# A nanobody against a CarD-like protein

A tyrosine on one strand of the target offers a binder both an aromatic ring to lean on and backbone groups to pair with. The target is a CarD-like/TRCF RNAP-interacting domain-containing protein from Eubacteriales. Every structure and outcome here is computed, and none is measured.

Target sequence: MYQAGEFIVYGTNSVCRVESIGKPPFETEEDKLYYTLVPVTGTETIYIPTDSPVFTRPVISREKAEELINSIPDIEEDHFVCHSVRMANEHYQAALQSHDCEELVQLIKTVYAKSRRHGRRVSQVDQRYRKRAEELLNSELSVALGIPLKEVPAYINQRIGKLEKKTAKKTAE

Starting nanobody: QLQLVESGGGLVQAGGSMRLSCAASRNIGDYDVGWHRQAPGKQRELVAKIYKGVTDYADSVKGRFTISRDNTKNTVYLQMNSLKVEDTAVYYCAAYNPPIGAYYWGQGTQVTVSS

Modelled complex:
Amino acid sequence: MYQAGEFIVYGTNSVCRVESIGKPPFETEEDKLYYTLVPVTGTETIYIPTDSPVFTRPVISREKAEELINSIPDIEEDHFVCHSVRMANEHYQAALQSHDCEELVQLIKTVYAKSRRHGRRVSQVDQRYRKRAEELLNSELSVALGIPLKEVPAYINQRIGKLEKKTAKKTAE
Amino acid sequence: QLQLVESGGGLVQAGGSMRLSCAASRNIGDYDVGWHRQAPGKQRELVAKIYKGVTDYADSVKGRFTISRDNTKNTVYLQMNSLKVEDTAVYYCAAYNPPIGAYYWGQGTQVTVSS
């Protein structure tokens, strides 16, 4: 399905480049064809069978990445309220397992909104899932936009800032 | 995501000892974890593996190498004793997740045994 050189989302773990398709350079438990995946972050190499049941999809296009970023102000925070660590985990895990960039944005905005209302008191669970959502989103946007990973947050903030200026000017008219 | 980082390699005299470490970014207690090595121009070969306390070794290293695991540190070790020039290779840590069928490989660490 995928070709060498493509970038894909692999599970909830990472954004990877497909390095090759074939027999790996080591003895495997199963005699199958494997994708060799190289994460855009980290140092490991991953080999998965081409018929793996683990979720994969192509990284979104540059056009779709720009549309997502422009839509960020319109994505509503989740008003989920919970006092159980178990329920919080289930809620956030569902967002990660959607494999949808909009769901990741919603998660990030929800935790940010919570921190603004409670000062700086967010749970360790909130922080862990926000960090993971940011890592996944920024990795995918880095690939889609063709910019360094560390520059993605600034790019997003600059684009949102321009949209807010545009909205403010239109309203004053 | 699972990252594996090998360390502890370097230059050592024949007859000497060295310990390699494979640090994982998260819990790998349910993974089949092993050390492999690849000498120049040769195929990558299994050296030792550990799965839920069960260890297995290549015949060429049995009695000289010991694999162990510290799940509190998410780290797997390879203690290499009585080293021979033939042990010179790049040593790789690999973790296999049986339910998924995925292999995760580190970048490797060079071990050079001089005579």

Numbering is sequential along each chain, and residues are the binder's unless marked as the target's. That tyrosine, target Tyr47, pairs backbones with Tyr103 in the binder's CDR3 loop, while framework Trp105 does likewise with target Thr45. Each round alters the parent, the best design so far.

## Ala102→Ile + Tyr104→Val

Q: How do two branched side chains fare in CDR3?

A: The variant is predicted to bind far worse, with no reliable pose. Valine cannot reproduce Tyr104's hydrogen bond to target Tyr10, and isoleucine may crowd a spot where alanine only grazes the target.

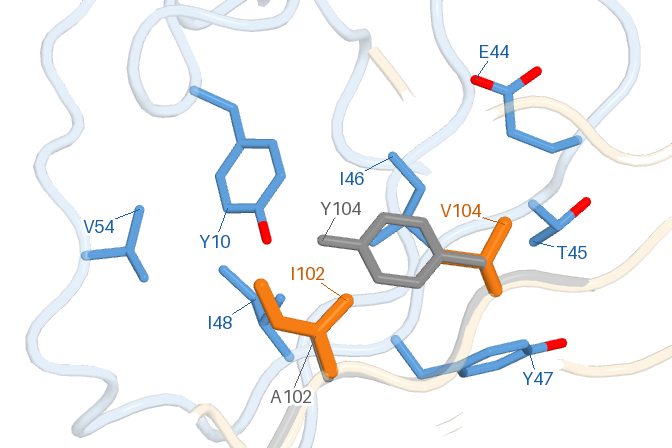
Ala102→Ile + Tyr104→Val on the parent's pose near target Tyr10 and Ile46, with old side chains gray, new ones orange and target residues blue. Each close-up shows one of several predicted models, with close polar atoms joined by dashes; the text counts only contacts that most of the models share.

## Ile28→Thr + Tyr96→Glu

Q: What follows from making CDR1 and CDR3 more polar?

A: This is predicted to be severely damaging, leaving the pose uncertain. Ile28 has no lasting target contact, but Tyr96 rests against target Glu29, which a second glutamate might repel.

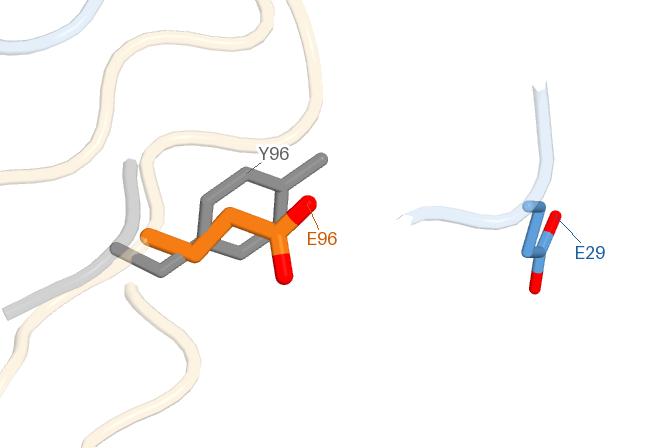
Tyr96→Glu beside target Glu29.

## Lys52→Arg + Ala102→Glu

Q: What do arginine in CDR2 and an acid in CDR3 do?

A: The pair is predicted to be advantageous and enters the parent. Glu102 hydrogen-bonds to target Tyr10, whose hydroxyl suits a carboxylate. Meanwhile Tyr104 loses its bond to that residue, and Gln1 lets go of target Ser14. Position 52 makes no stable contact either way, so the new bond is a plausible but unproven cause.

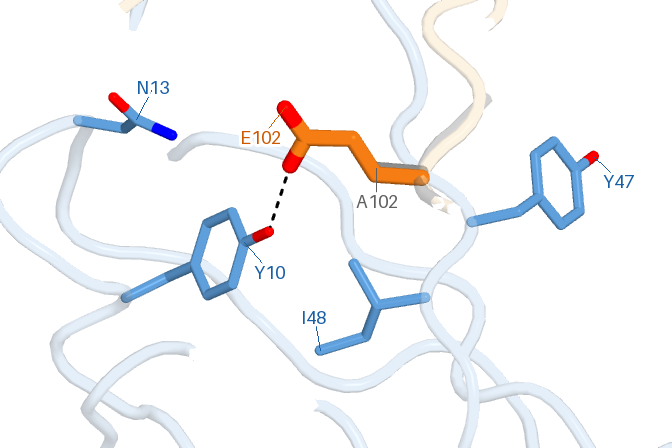
Ala102→Glu among target Tyr10, Tyr47 and Ile48.

## Ile100→Val + Gly101→Trp + Tyr103→His

Q: What if CDR3's glycine grows while two nearby residues shrink?

A: Predicted binding is much worse, and no dependable pose emerges. Gly101 skims target Tyr34, Tyr47 and Pro49, where tryptophan may not fit. Histidine also offers less surface than Tyr103 to target Phe26 and Tyr47.

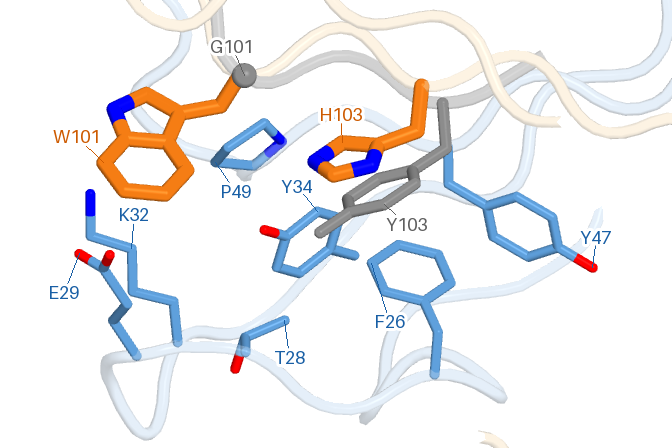
Gly101→Trp + Tyr103→His near target Phe26, Tyr47 and Pro49.

## Ile100→Val + Gly101→Ala + Tyr103→Trp

Q: How do valine, alanine and tryptophan fare at those same positions?

A: This design is predicted to bind better and becomes the parent. Val100 keeps isoleucine's contact with target Val54 and adds target Pro53, while Ala101's methyl meets target Pro49. Glu102 now also nestles against target Tyr10 and Ile48.

Trp103 gives up tyrosine's contacts with target Thr28, Glu29 and Tyr34, but retains the backbone pairing and lies against target Phe26 and Tyr47. A closer nonpolar fit may explain the gain, though no single change can claim it.

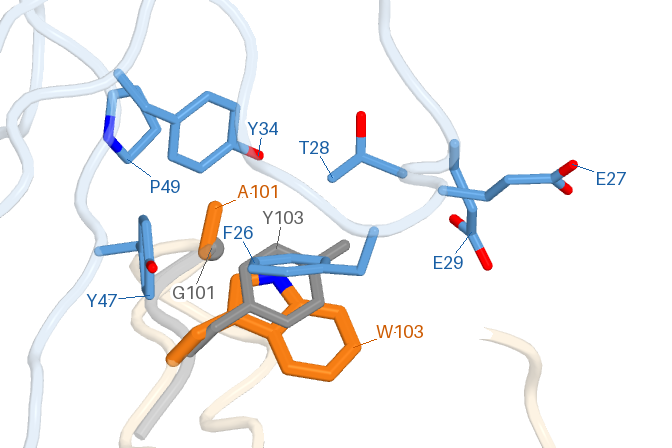
Gly101→Ala + Tyr103→Trp near target Phe26, Tyr47 and Pro49.

## Ala101→Leu + Trp103→Val

Q: What happens when bulk moves from position 103 to 101?

A: The shift is predicted to be very damaging, with no trustworthy pose. Valine probably cannot span target Phe26 and Tyr47 as tryptophan does, and leucine may crowd target Pro49.

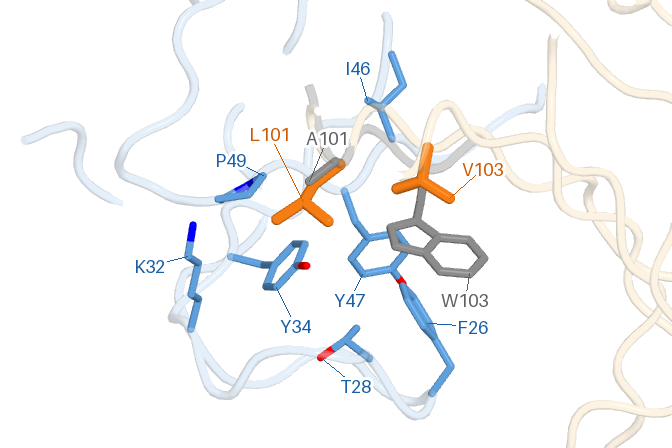
Ala101→Leu + Trp103→Val on the parent's pose, near target Phe26, Tyr47 and Pro49.

## Val100→Thr + Glu102→Asp + Tyr104→Phe

Q: How does CDR3 respond to three closely related side chains?

A: It is predicted to bind far worse, and its placement becomes uncertain. Threonine brings a hydroxyl to nonpolar target Pro53 and Val54, aspartate may fall short of target Tyr10, and the ring beside target Ile46 loses its hydroxyl. Any of these could matter.

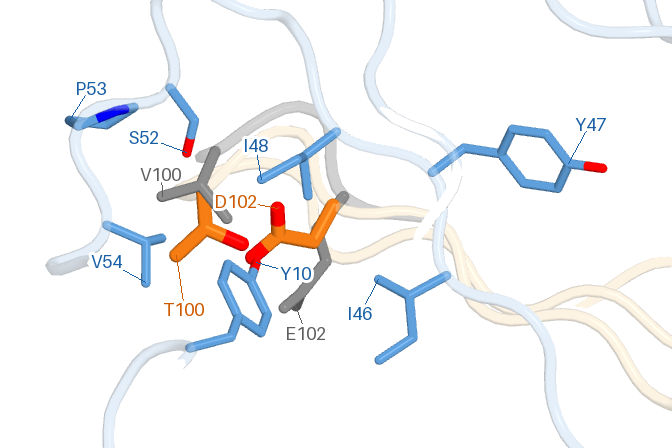
Val100→Thr + Glu102→Asp on the parent's pose, near target Tyr10, Pro53 and Val54.

## Val100→Leu + Ala101→Met + Trp103→Val

Q: What about longer chains at 100 and 101, with valine at 103?

A: A large loss in binding is predicted, without a convincing pose. Removing tryptophan from target Phe26 and Tyr47 is again a suspect, as is crowding at target Pro49 and Pro53.

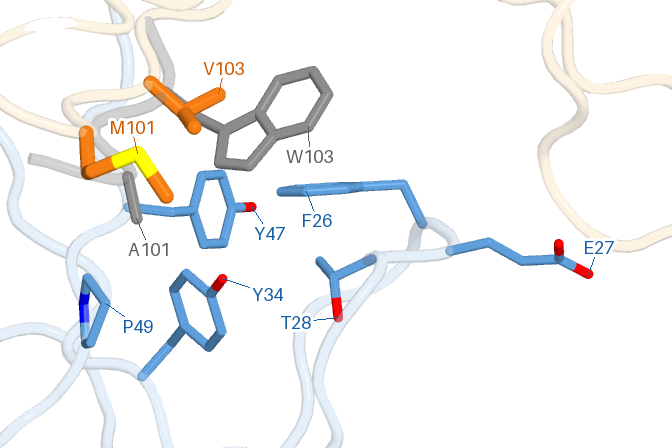
Ala101→Met + Trp103→Val on the parent's pose, near target Phe26, Tyr47 and Pro49.

## Ala101→Gly + Glu102→Ala + Trp103→Tyr

Q: What does restoring three starting CDR3 residues do?

A: The reversal is predicted to be strongly damaging. Tyr103 regains its hydrogen bond to the backbone of target Glu29, and Tyr104 replaces Glu102 in bonding to target Tyr10. These apparently do not make up for reduced packing against target Pro49 and Tyr47.

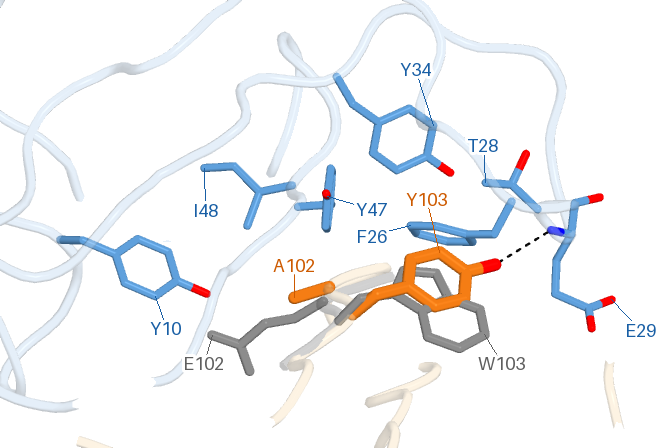
Glu102→Ala + Trp103→Tyr near target Tyr10, Glu29 and Tyr47.

## Asn97→Asp + Ala101→Gly + Trp103→Tyr

Q: What if glycine and tyrosine return while Glu102 stays and CDR3 gains another acid?

A: This too is predicted to bind far worse. Tyr103 touches more target residues than tryptophan does, but Gly101 only brushes target Pro49, and Glu102 loses its packing against target Tyr10 and Ile48. Position 97 has no steady partner on the target before or after.

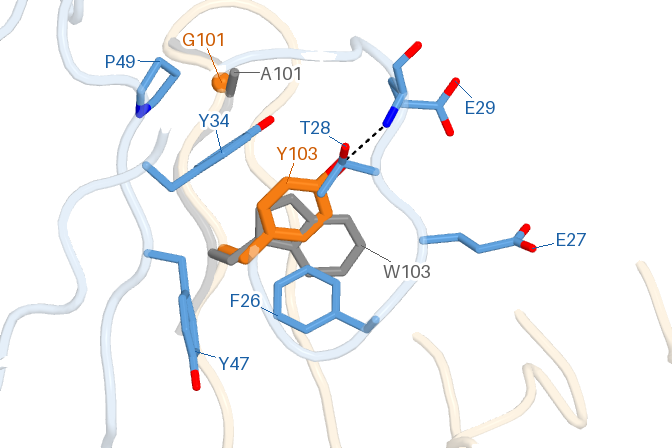
Ala101→Gly + Trp103→Tyr near target Phe26, Tyr47 and Pro49.

## Asp32→Ser + Asn97→Asp + Glu102→Ala

Q: What comes of removing acids from CDR1 and position 102 while adding one at 97?

A: The trio is predicted to be advantageous and is carried forward. Ala102 gives up the hydrogen bond to target Tyr10, so that bond is dispensable here. Positions 32 and 97 still make no lasting target contact, while Gln1 gains one with target Glu44. The contacts do not clearly explain the improvement.

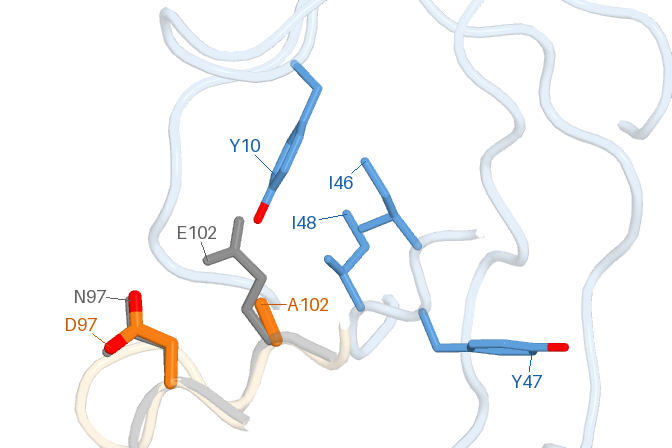
Asn97→Asp + Glu102→Ala, shown with target Tyr10, Tyr47 and Ile48.

## Pro99→Val + Val100→Met + Trp103→Gln

Q: How do more flexible residues fare in CDR3?

A: They are predicted to be highly damaging, and the pose is unresolved. Glutamine has no ring to offer target Phe26 and Tyr47, and methionine may overfill valine's place. Pro99 lacks a steady target contact but could help shape the loop.

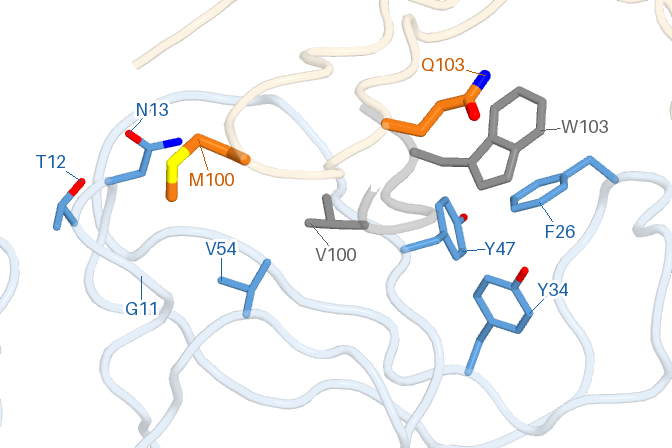
Val100→Met + Trp103→Gln near target Phe26, Tyr47 and Val54.

## Val100→Phe + Tyr104→Asn

Q: What if position 100 gains a ring and 104 loses one?

A: The design is predicted to bind much worse and cannot be placed reliably. Phenylalanine may be too large beside target Pro53 and Val54, while small, polar asparagine seems a poor cover for target Ile46.

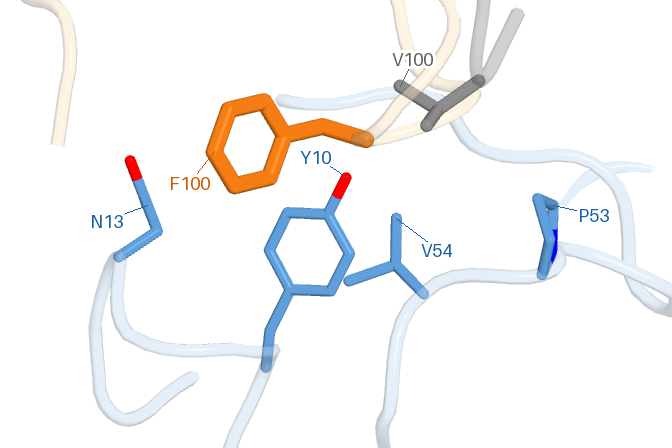
Val100→Phe on the parent's pose, near target Pro53 and Val54.

## Ala102→Tyr + Trp103→Val + Tyr104→Val

Q: How does a ring at 102 followed by two valines perform?

A: Predicted binding falls sharply, with no credible pose. Valine favors strands, but probably cannot replace the rings lying against target Phe26, Ile46 and Tyr47. Tyr102 may also collide with target Tyr10.

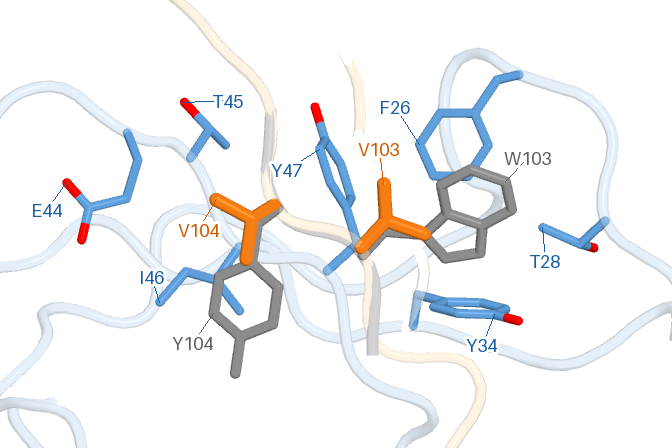
Trp103→Val + Tyr104→Val on the parent's pose, near target Phe26, Ile46 and Tyr47.

## Val100→Asp + Ala102→Leu + Tyr104→Ser

Q: What about polar residues at 100 and 104, with leucine midway?

A: The set is predicted to be severely damaging, leaving no clear pose. Aspartate puts charge by nonpolar target Val54, serine likely uncovers target Ile46, and leucine may need more room than alanine's site allows.

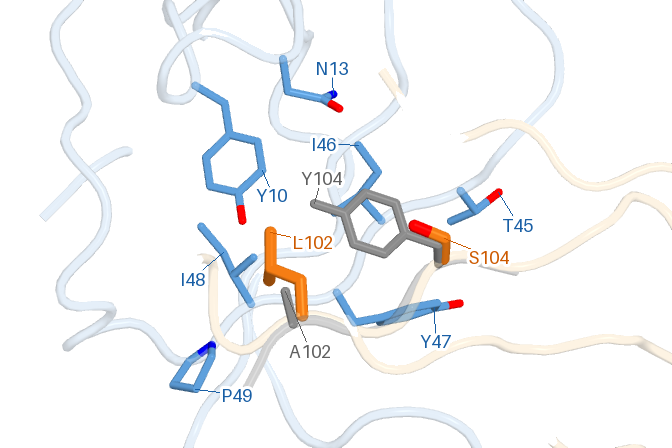
Ala102→Leu + Tyr104→Ser on the parent's pose, near target Tyr10, Ile46 and Ile48.

## Tyr31→Leu + Ala101→Gly + Trp103→Tyr

Q: How do the original glycine and tyrosine fare alongside leucine in CDR1?

A: This variant is predicted to bind worse, so the parent stays. Position 31 has no stable target contact either way. Hydrogen bonds appear from Tyr103 to target Glu29 and from Val100's backbone to target Ser52, but Gln1 loses one to target Thr41. Packing also diminishes at target Tyr47, Pro49 and Pro53, which may outweigh the additions.

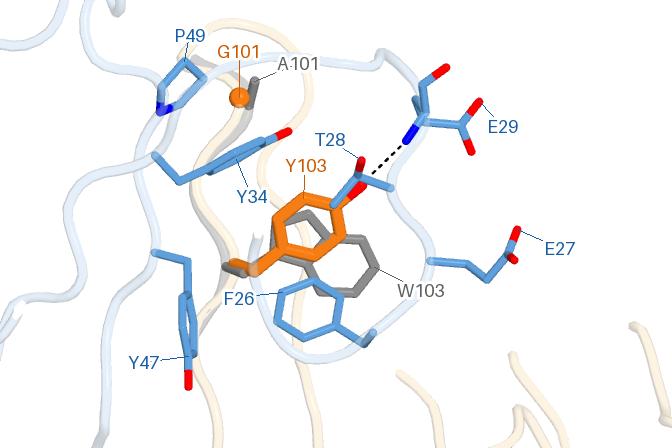
Ala101→Gly + Trp103→Tyr near target Glu29, Tyr47 and Pro49.

## What this target wants

The best design carries Asp32→Ser + Lys52→Arg + Asn97→Asp + Ile100→Val + Gly101→Ala + Tyr103→Trp. It is predicted to bind far better than the start, with a confidently modelled interface.

Final sequence: QLQLVESGGGLVQAGGSMRLSCAASRNIGDYSVGWHRQAPGKQRELVAKIYRGVTDYADSVKGRFTISRDNTKNTVYLQMNSLKVEDTAVYYCAAYDPPVAAWYWGQGTQVTVSS

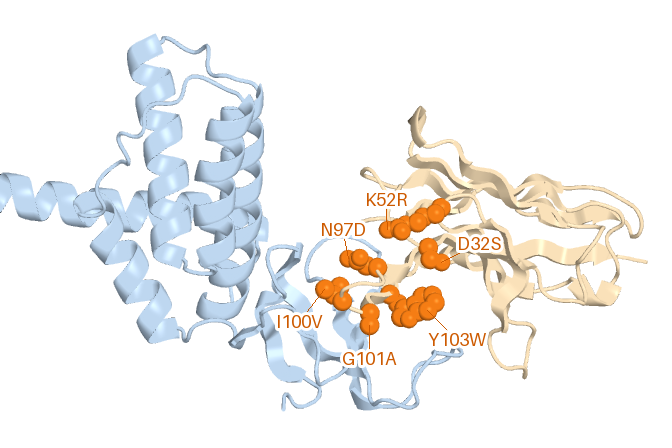
The final complex, with the target pale blue, the binder pale orange and side chains that differ from the start as orange spheres.

The predictions favor backbone pairing along the target's strand, reinforced by aromatic rings. Trp103 and Trp105 pair with target Tyr47 and Thr45 respectively, and both lean on target Phe26 and Tyr47, while Tyr104 covers target Ile46. Small nonpolar residues suit the preceding stretch: valine at 100 for target Pro53 and Val54, and alanine at 101 for target Pro49. Position 102 accepts alanine or glutamate. Framework Gln1, Arg44 and Gln107 add further contacts.

The predictions disfavor bulk at 101, smaller residues at 103, replacing Tyr104, and polar or oversized side chains at 100. Because every round combines changes, these preferences are inferred from groups and remain untested singly.